The target was a bacterial protein containing a polymerase nucleotidyl transferase domain, and the binder was an antibody Fv. Its site on the target lay along a charged helix and the loop after it, with a second helical patch nearby. Everything said here about structures and binding comes from computed predictions, not from measurements.

Target sequence: MDSRADIIEQLKIFRKNLEKRIHVDRVIFFGSRVSGGPGGDSDIDLIVVSEDFAGKRFRHRPLGFYDYWTLEYPVDFLCYTTEEFDKLKDQVTIVRNAVDTGVEIS

Starting antibody: VH: QVQLRESGPGLVKPSQTLSLTCTVSGDSVSSRGLHWNWIRQRPGRGLEWIGYIYDRGSTEYNPSLRSRIAISLETAKNQLSLRLSSVSAADTAIYYCARATRLRYGEINYLAFDFWGQGTLVTVSS VL: DIQMTQSPSSLSASVGDRVTITCRASHNVSIDLNWYQQKPGKAPKLLIYAASALHSGVPSRFSGSGSRTDFTLTISSLQPEDFAAYYCQQAFSSTLTFGQGTRLEIK

The two are predicted to dock like this:
């Protein structure tokens, strides 16, 4: 069982690999694994922000991301354009909650 | 057209720091989404990747050289640099800088070195 | 760290021959595999990316195939200007690695 710090270090490597596919603006790690809620075996929740998602259906945006997923946890990708992210972070949404409580993966 | 040119001393003494610069024309080292790389080739040997710097200053280094490498950008001069500390004869090589870009294949992009400098020979000798 | 092993290390062939060079990765690299040509005294030049995609300006006699761990570069009809070293390179890992190279000599 990896610590949160170990997961964050692995997510930094994932971001570096992802940058070989798309221009990544932000990656935000959020959800129960950040807050320490019950169910330590829950999914890793990530928001990924990139202008390269423009013109793609929401469900198709993470195409190819799993090629780089080496962590021993399930993952849930929420992929937004910069414009979508900026709009949603200012409303009562899951995105705003992630910005308020999540960890930026740089 | 994008062009890269390496420059630096041709001769470095053992235990000193090797310092190289790569001057870029036809593109900007601060352009988003590009990976700027150093690669070397020892005499009679193959290509060895040294490391890259990404447009936000993020770096990744060859693990066998990591403790001795520093790669940085000088955006005002449109240059990238390599410092390799504590050199020995084993560091004698032709040093290349190279741009890596994301090339489209189908709906996915793939990273490849699309432009290379001409290379500069660095000899480590007393 | 992903090791890339090329075979053969060197090879001699005649103009018009079909030449095949192989590259094997120690770990799955998907199709994140590039091929470069390096002529004597020159910088490397990109031939193929994504295992099989021909880079702009590369003659159609060059082709690549493979996925995961086993890859090939094929020259369908060897020309005198194809005398060079050839390198595979994986771009799957955060740390990039080249094969050791294959030297192609024209008889």
């Amino acid at each position: 069982m990896d610590s949160r710090a170990d997961i964050i270090e692995q997510l930094k490597i994932f971001r570096k690999n992802l940058e070989k596919r798309i221009h990544v603006d932000r990656v935000i790690f959020f959800g129960s694994r950040v807050s320490g809620g019950p169910g330590g075996d829950s999914d890793i929740d990530l928001i990924v922000v990139s202008e390269d998602f423009a013109g793609k259906r929401f469900r198709h945006r993470p195409l190819g991301f799993y090629d780089y997923w080496t962590l021993e946890y399930p993952v849930d990708f929420l992929c937004y354009t910069t414009e979508e992210f900026d709009k949603l972070k200012d409303q009562v949404t899951i995105v705003r909650n992630a910005v308020d409580t999540g960890v930026e993966i740089s | 057209q994008v062009q890269l040119r390496e420059s630096g001393p041709g001769l470095v003494k053992p235990s000193q720091t090797l310092s190289l610069t790569c001057t870029v024309s036809g593109d900007s080292v601060s352009s988003r989404g590009l990976h700027w790389n150093w690669i070397r080739q020892r005499p009679g040997r193959g290509l060895e990747w040294i490391g890259y710097i990404y447009d936000r200053g993020s770096t990744e280094y060859n693990p066998s050289l990591r403790s001795r490498i520093a790669i940085s950008l000088e955006t005002a001069k449109n240059q990238l640099s390599l410092r390799l500390s504590s050199v020995s004869a084993a560091d004698t090589a032709i040093y290349y800088c190279a741009r890596a870009t994301r090339l489209r294949y189908g709906e996915i992009n793939y990273l490849a070195f699309d432009f290379w400098g001409q290379g500069t020979l660095v000899t480590v000798s007393s | 760290d992903i090791q890339m092993t090329q075979s053969p290390s060197s090879l001699s062939a005649s103009v018009g021959d079909r030449v095949t060079i192989t590259c094997r990765a120690s770990h799955n690299v998907s199709i994140d595999l590039n091929w470069y040509q390096q002529k004597p005294g020159k910088a490397p030049k990109l031939l193929i990316y994504a295992a099989s995609a021909l880079h702009s300006g590369v003659p159609s006699r060059f082709s690549g195939s493979g996925s995961r761990t086993d890859f090939t570069l094929t020259i369908s009809s060897l020309q005198p200007e194809d005398f060079a070293a050839y390198y595979c390179q994986q771009a799957f890992s955060s740390t990039l690695t080249f094969g050791q190279g294959t030297r192609l000599e024209i008889k």

Numbering runs sequentially along each chain. H: and L: mark the heavy and light chains, and unprefixed residues belong to the target. In the starting model, the heavy-chain loops reached from K16 to D25, while the light chain met N17, K20, R21, D67 and Y68. Each candidate was made from, and compared with, the best design so far, called the template.

## Candidate 1

H:R102S with L:F92L likely disfavored complex formation. H:R102 had hydrogen-bonded to the E19 backbone and lain along K20 through H23, whereas the short serine reached only K20 and R21. L:L92 kept K20 and Y68 but lost D67. Losing the arginine's reach was a plausible cost.

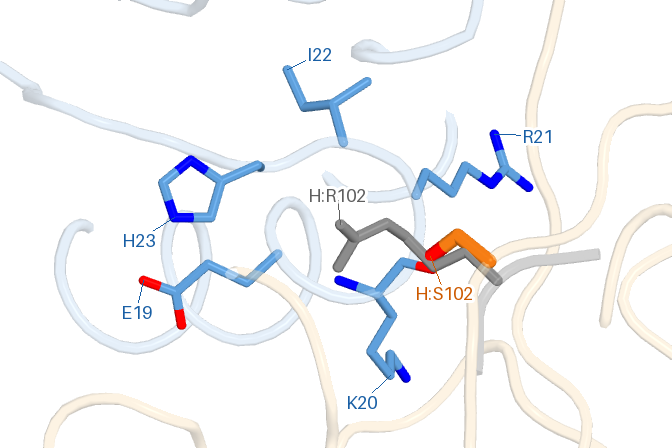
H:R102S beside E19 through H23, with the old side chain gray, the new one orange and target residues blue. Each close-up shows one of several predicted models, with close polar atoms joined by dashes; only those that persist from model to model count as bonds in the text.

## Candidate 2

The predicted affinity of the H:R56D, H:I108L variant came out far behind the template's. H:R56 had hydrogen-bonded to the D25 backbone, and H:I108 had rested against R21. The variant found no reliable placement, perhaps because the new aspartate repelled D25.

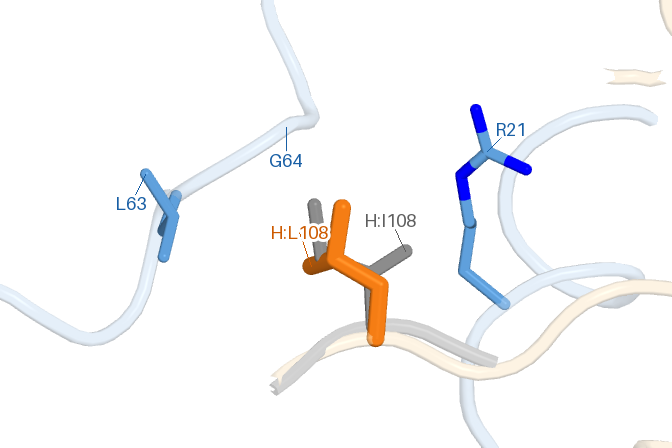
H:I108L, overlaid on the earlier pose, with R21, L63 and G64.

## Candidate 3

Relative to the template, H:I108L with L:F92Y probably bound about the same, and neither was kept. The leucine traded R21 for L63 and G64, and the tyrosine added a hydrogen bond to the D67 backbone. Since H:I108L was tolerated here, H:R56D became the likelier cause of the previous loss.

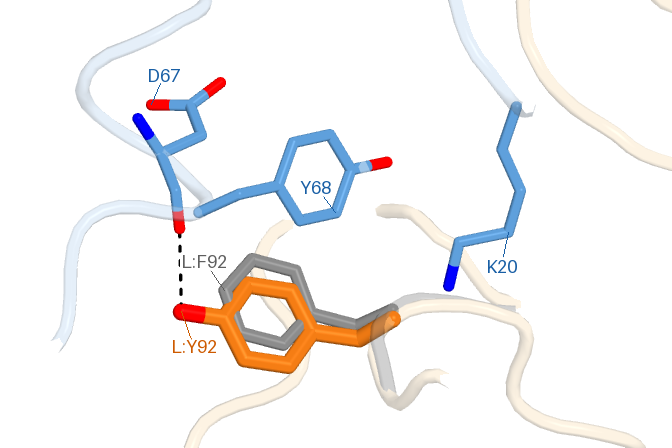
L:F92Y with K20, D67 and Y68.

## Candidate 4

On this prediction, H:Y110F with L:S30D would weaken binding. The phenylalanine only grazed R21, where tyrosine had packed, and the aspartate gave up a faint contact with D67, possibly through charge repulsion. L:F92 also came away from D67 and Y68.

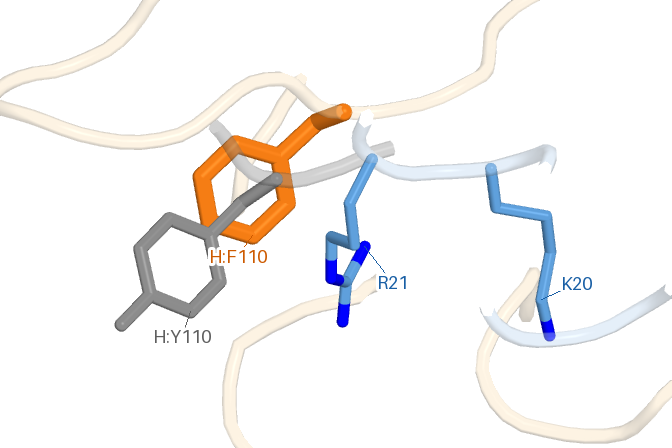
H:Y110F with K20 and R21.

## Candidate 5

L:D32M with L:F92N likely disfavored complex formation, and the docking became uncertain. Methionine could not reproduce the salt bridge from L:D32 to R21, and asparagine offered less nonpolar surface to Y68. Either loss could have mattered.

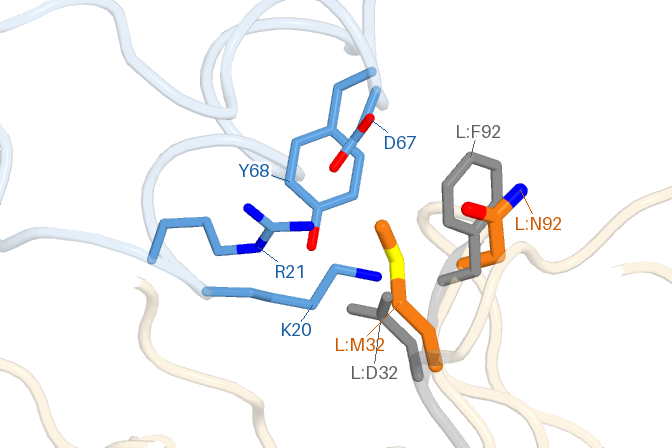
L:F92N and L:D32M with K20, R21, D67 and Y68.

## Candidate 6

The modelled affinity of the H:G33D, L:S94T variant came out ahead, making it the template. L:S94 had hydrogen-bonded to N17 through its backbone, while threonine, with its extra methyl, packed against K16. H:G33 had brushed H23, and the aspartate sat near the like-charged D52. Elsewhere, H:E107 reached L63, and H:R56 left both D25 and an unfavorable neighbor, R15. Neither mutation could be credited alone.

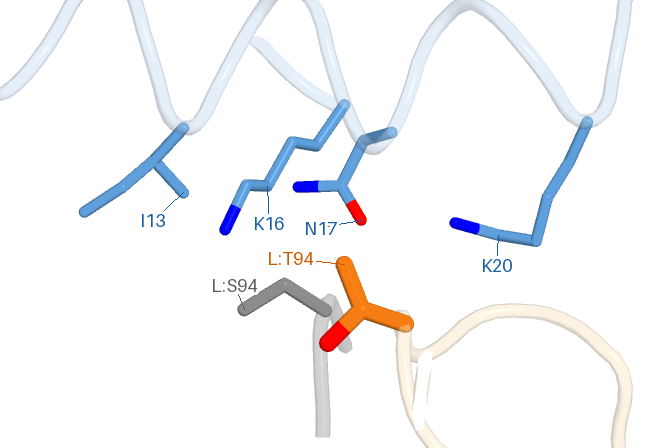
L:S94T with I13, K16, N17 and K20.

## Candidate 7

Relative to the template, the combination of H:Y54I, H:R102Q and L:D32Y probably bound far worse. It removed the ring lying against E19 and two salt bridges, from H:R102 to E19 and from L:D32 to R21. No dependable pose emerged, consistent with a site that relied on paired charges.

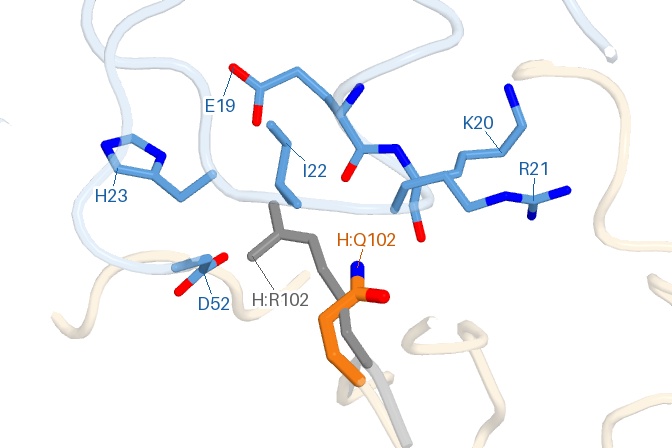
H:R102Q, overlaid on the earlier pose, with E19 through H23 and D52.

## Candidate 8

H:L111D was predicted to make binding much weaker. Leucine had packed against K20, but with aspartate the antibody docked differently and this position merely skimmed K16. Although an acid might seem to suit a lysine, the position apparently needed nonpolar packing, which a lysine's long hydrocarbon stem can supply.

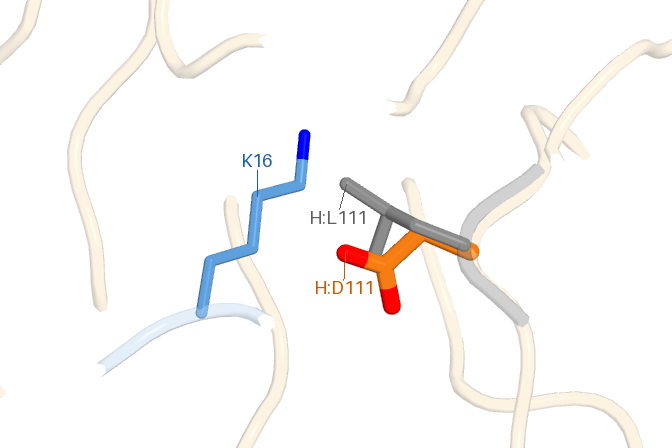
H:L111D near K16, with the old antibody overlaid on the new pose.

## Candidate 9

Together, H:R32Y, H:L111R and L:S30R likely disfavored complex formation strongly, leaving no trustworthy pose. In the template, H:R32 bonded to H23 and formed a salt bridge with D25, and L:S30 hydrogen-bonded to D67. Tyrosine could not supply that salt bridge, and H:R111 again put a charge where leucine had met K20.

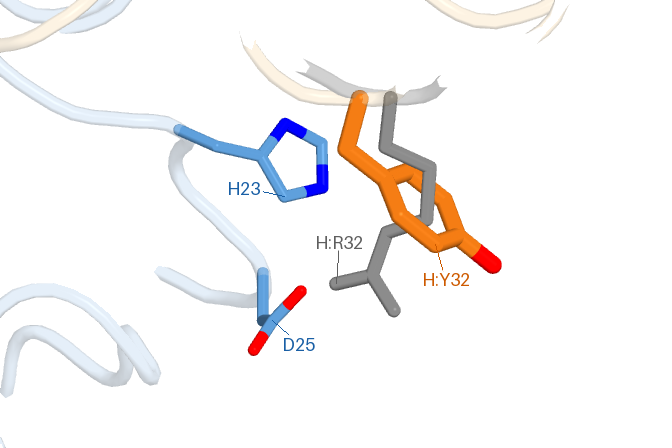
H:R32Y, overlaid on the earlier pose, with H23 and D25.

## Candidate 10

The computed affinity of the H:D55Q, H:R104H, H:I108A variant came out behind. Glutamine removed a like-charge pairing with E19, and neither residue at H:104 held the target steadily. Alanine lost the packing that H:I108 had made with R21 and L63, the most plausible cost.

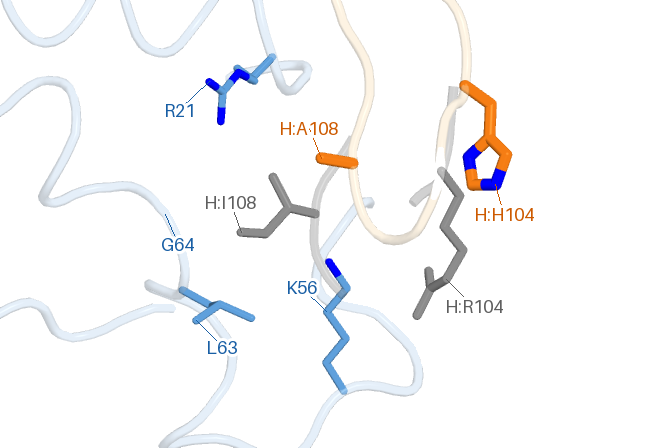
H:I108A and H:R104H with R21, K56, L63 and G64.

## Candidate 11

Relative to the template, the H:R32V, H:Y54D, L:S30L variant probably bound much worse. Valine kept hold of H23 but lost the D25 salt bridge, and H:D54 replaced packing on E19 with a like charge. Leucine touched D67 without the serine's hydrogen bond, and the pose shifted.

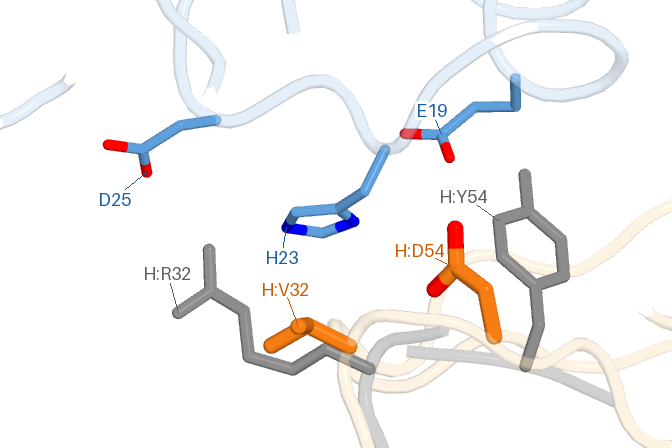
H:R32V and H:Y54D with E19, H23 and D25.

## Candidate 12

On this prediction, H:R102D, H:E107Y and L:T94Q would together make binding far weaker. The reversed charge at H:102 could no longer pair with E19. H:E107 had met K56 and L63, and L:T94 had met K16, but the placement was too uncertain to judge their replacements.

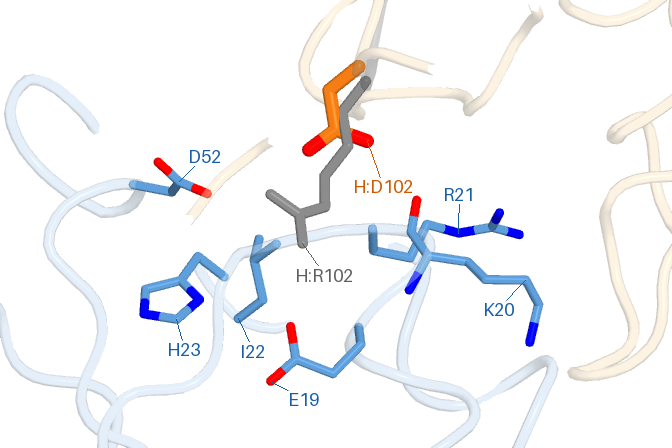
H:R102D, overlaid on the earlier pose, with E19 through H23 and D52.

## Candidate 13

H:H35R, H:R102M and L:S30R likely disfavored complex formation heavily, with no settled pose. Methionine kept much of the length of H:R102 but not its charge or hydrogen-bond donors. The new arginines replaced smaller residues that had grazed E19 and bonded to D67, and may have crowded the interface.

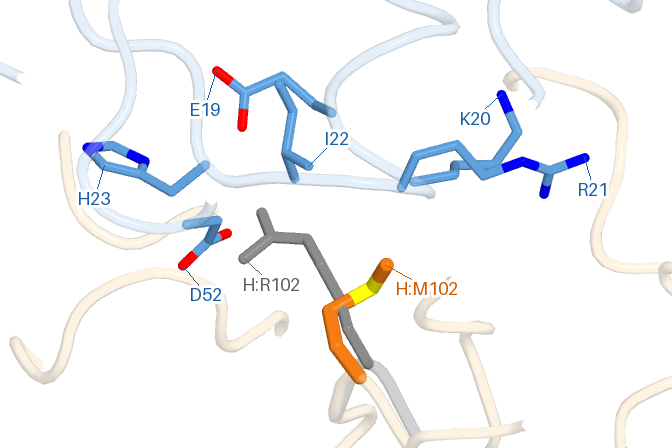
H:R102M, overlaid on the earlier pose, with E19 through H23 and D52.

## Candidate 14

The predicted affinity of the L:F92L variant came out ahead, and it became the template. Leucine kept the same contacts with K20, D67 and Y68, while L:A91 gained a backbone hydrogen bond to K20 and L:T94 bonded to N17. The smaller side chain may have let the loop settle better. In hindsight, this pointed to H:R102S as the liability in candidate 1.

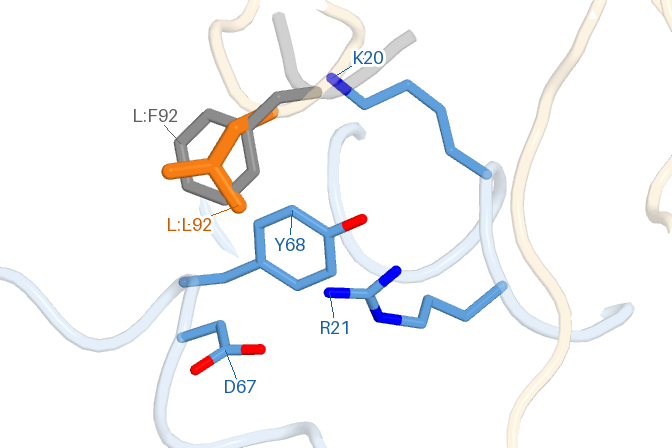
L:F92L with K20, R21, D67 and Y68.

## Candidate 15

Relative to the template, H:Y52D probably bound far worse. The tyrosine had only brushed K16, and the aspartate made no lasting contact, so direct contacts did not explain so large a drop. The ring may have supported neighboring antibody loops.

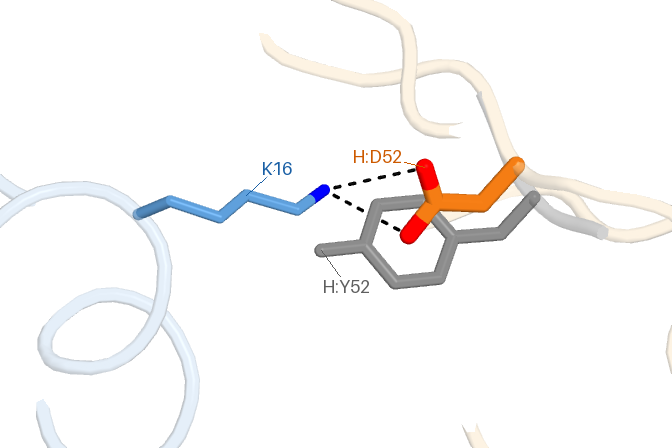
H:Y52D with K16.

## Candidate 16

On this prediction, H:H35F, H:E107D and L:S93G would make binding stronger, and all three entered the template. Phenylalanine packed against E19 and K20, which histidine had scarcely reached. H:D107 and L:G93 kept their backbone hydrogen bonds to K56 and K20, respectively. H:Y54 also gained a hydrogen bond to E19, and H:R102 a salt bridge. The new packing was a plausible contributor, though it was not tested alone.

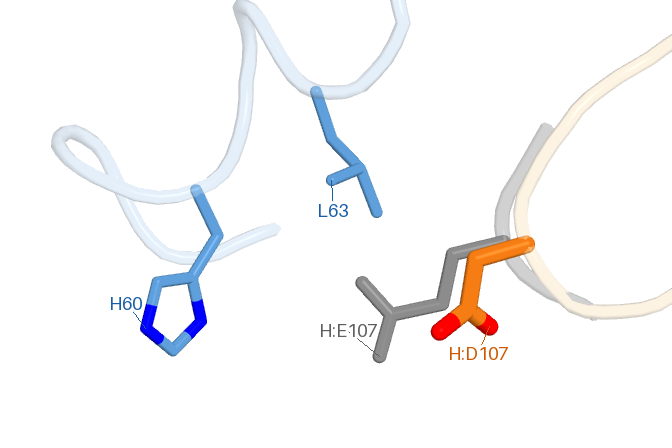
H:E107D with the target's H60 and L63.

## Candidate 17

H:N109F, H:Y110I and L:S30N likely disfavored complex formation by a wide margin. H:N109 had hydrogen-bonded with R21 and H:Y110 had packed against it, but both replacements made only glancing contact. Several contacts with E19 also disappeared, and a new hydrogen bond from L:N30 to D67 evidently did not compensate.

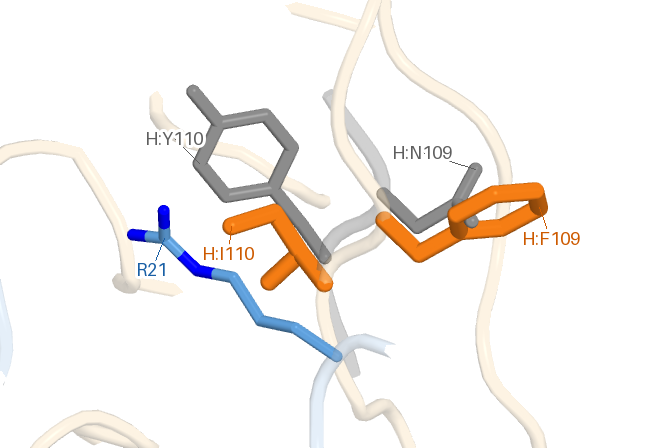
H:N109F and H:Y110I with R21.

## The resulting design

Candidate 16 was the best overall, carrying H:G33D, H:H35F, H:E107D, L:F92L, L:S93G and L:S94T. It was predicted to bind far better than the starting antibody, with a confidently modelled interface.

Final antibody: VH: QVQLRESGPGLVKPSQTLSLTCTVSGDSVSSRDLFWNWIRQRPGRGLEWIGYIYDRGSTEYNPSLRSRIAISLETAKNQLSLRLSSVSAADTAIYYCARATRLRYGDINYLAFDFWGQGTLVTVSS VL: DIQMTQSPSSLSASVGDRVTITCRASHNVSIDLNWYQQKPGKAPKLLIYAASALHSGVPSRFSGSGSRTDFTLTISSLQPEDFAAYYCQQALGTTLTFGQGTRLEIK

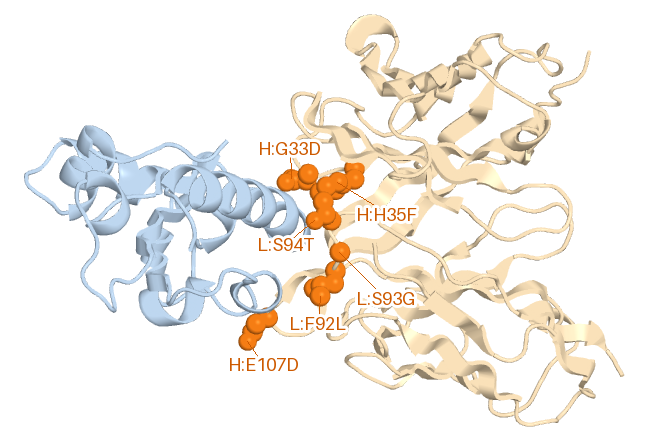
The final complex, with the target pale blue, the antibody pale orange and the changed side chains as orange spheres.

The predictions favored a binder that gripped E19 through H23 with both packing and polar bonds. Arginine at H:102 spanned that stretch and paired with E19, aided by the rings of H:F35 and H:Y54. K20 suited a nonpolar neighbor at H:111 and backbone hydrogen bonds from L:91 through L:93, with leucine preferred to phenylalanine at L:92. R21 was held by the acid L:D32, the polar H:N109 and the bulk of H:I108 and H:Y110. At the edges, H:R32 paired with D25, H:E60 with K16, and L:T94 bonded to N17.

The models argued most directly against aspartate in place of H:L111 or H:Y52. With less certainty, because other mutations came along, they also disfavored replacing H:R102, removing the charge partners of R21 or D25, and placing acids beside E19, D25 or D67.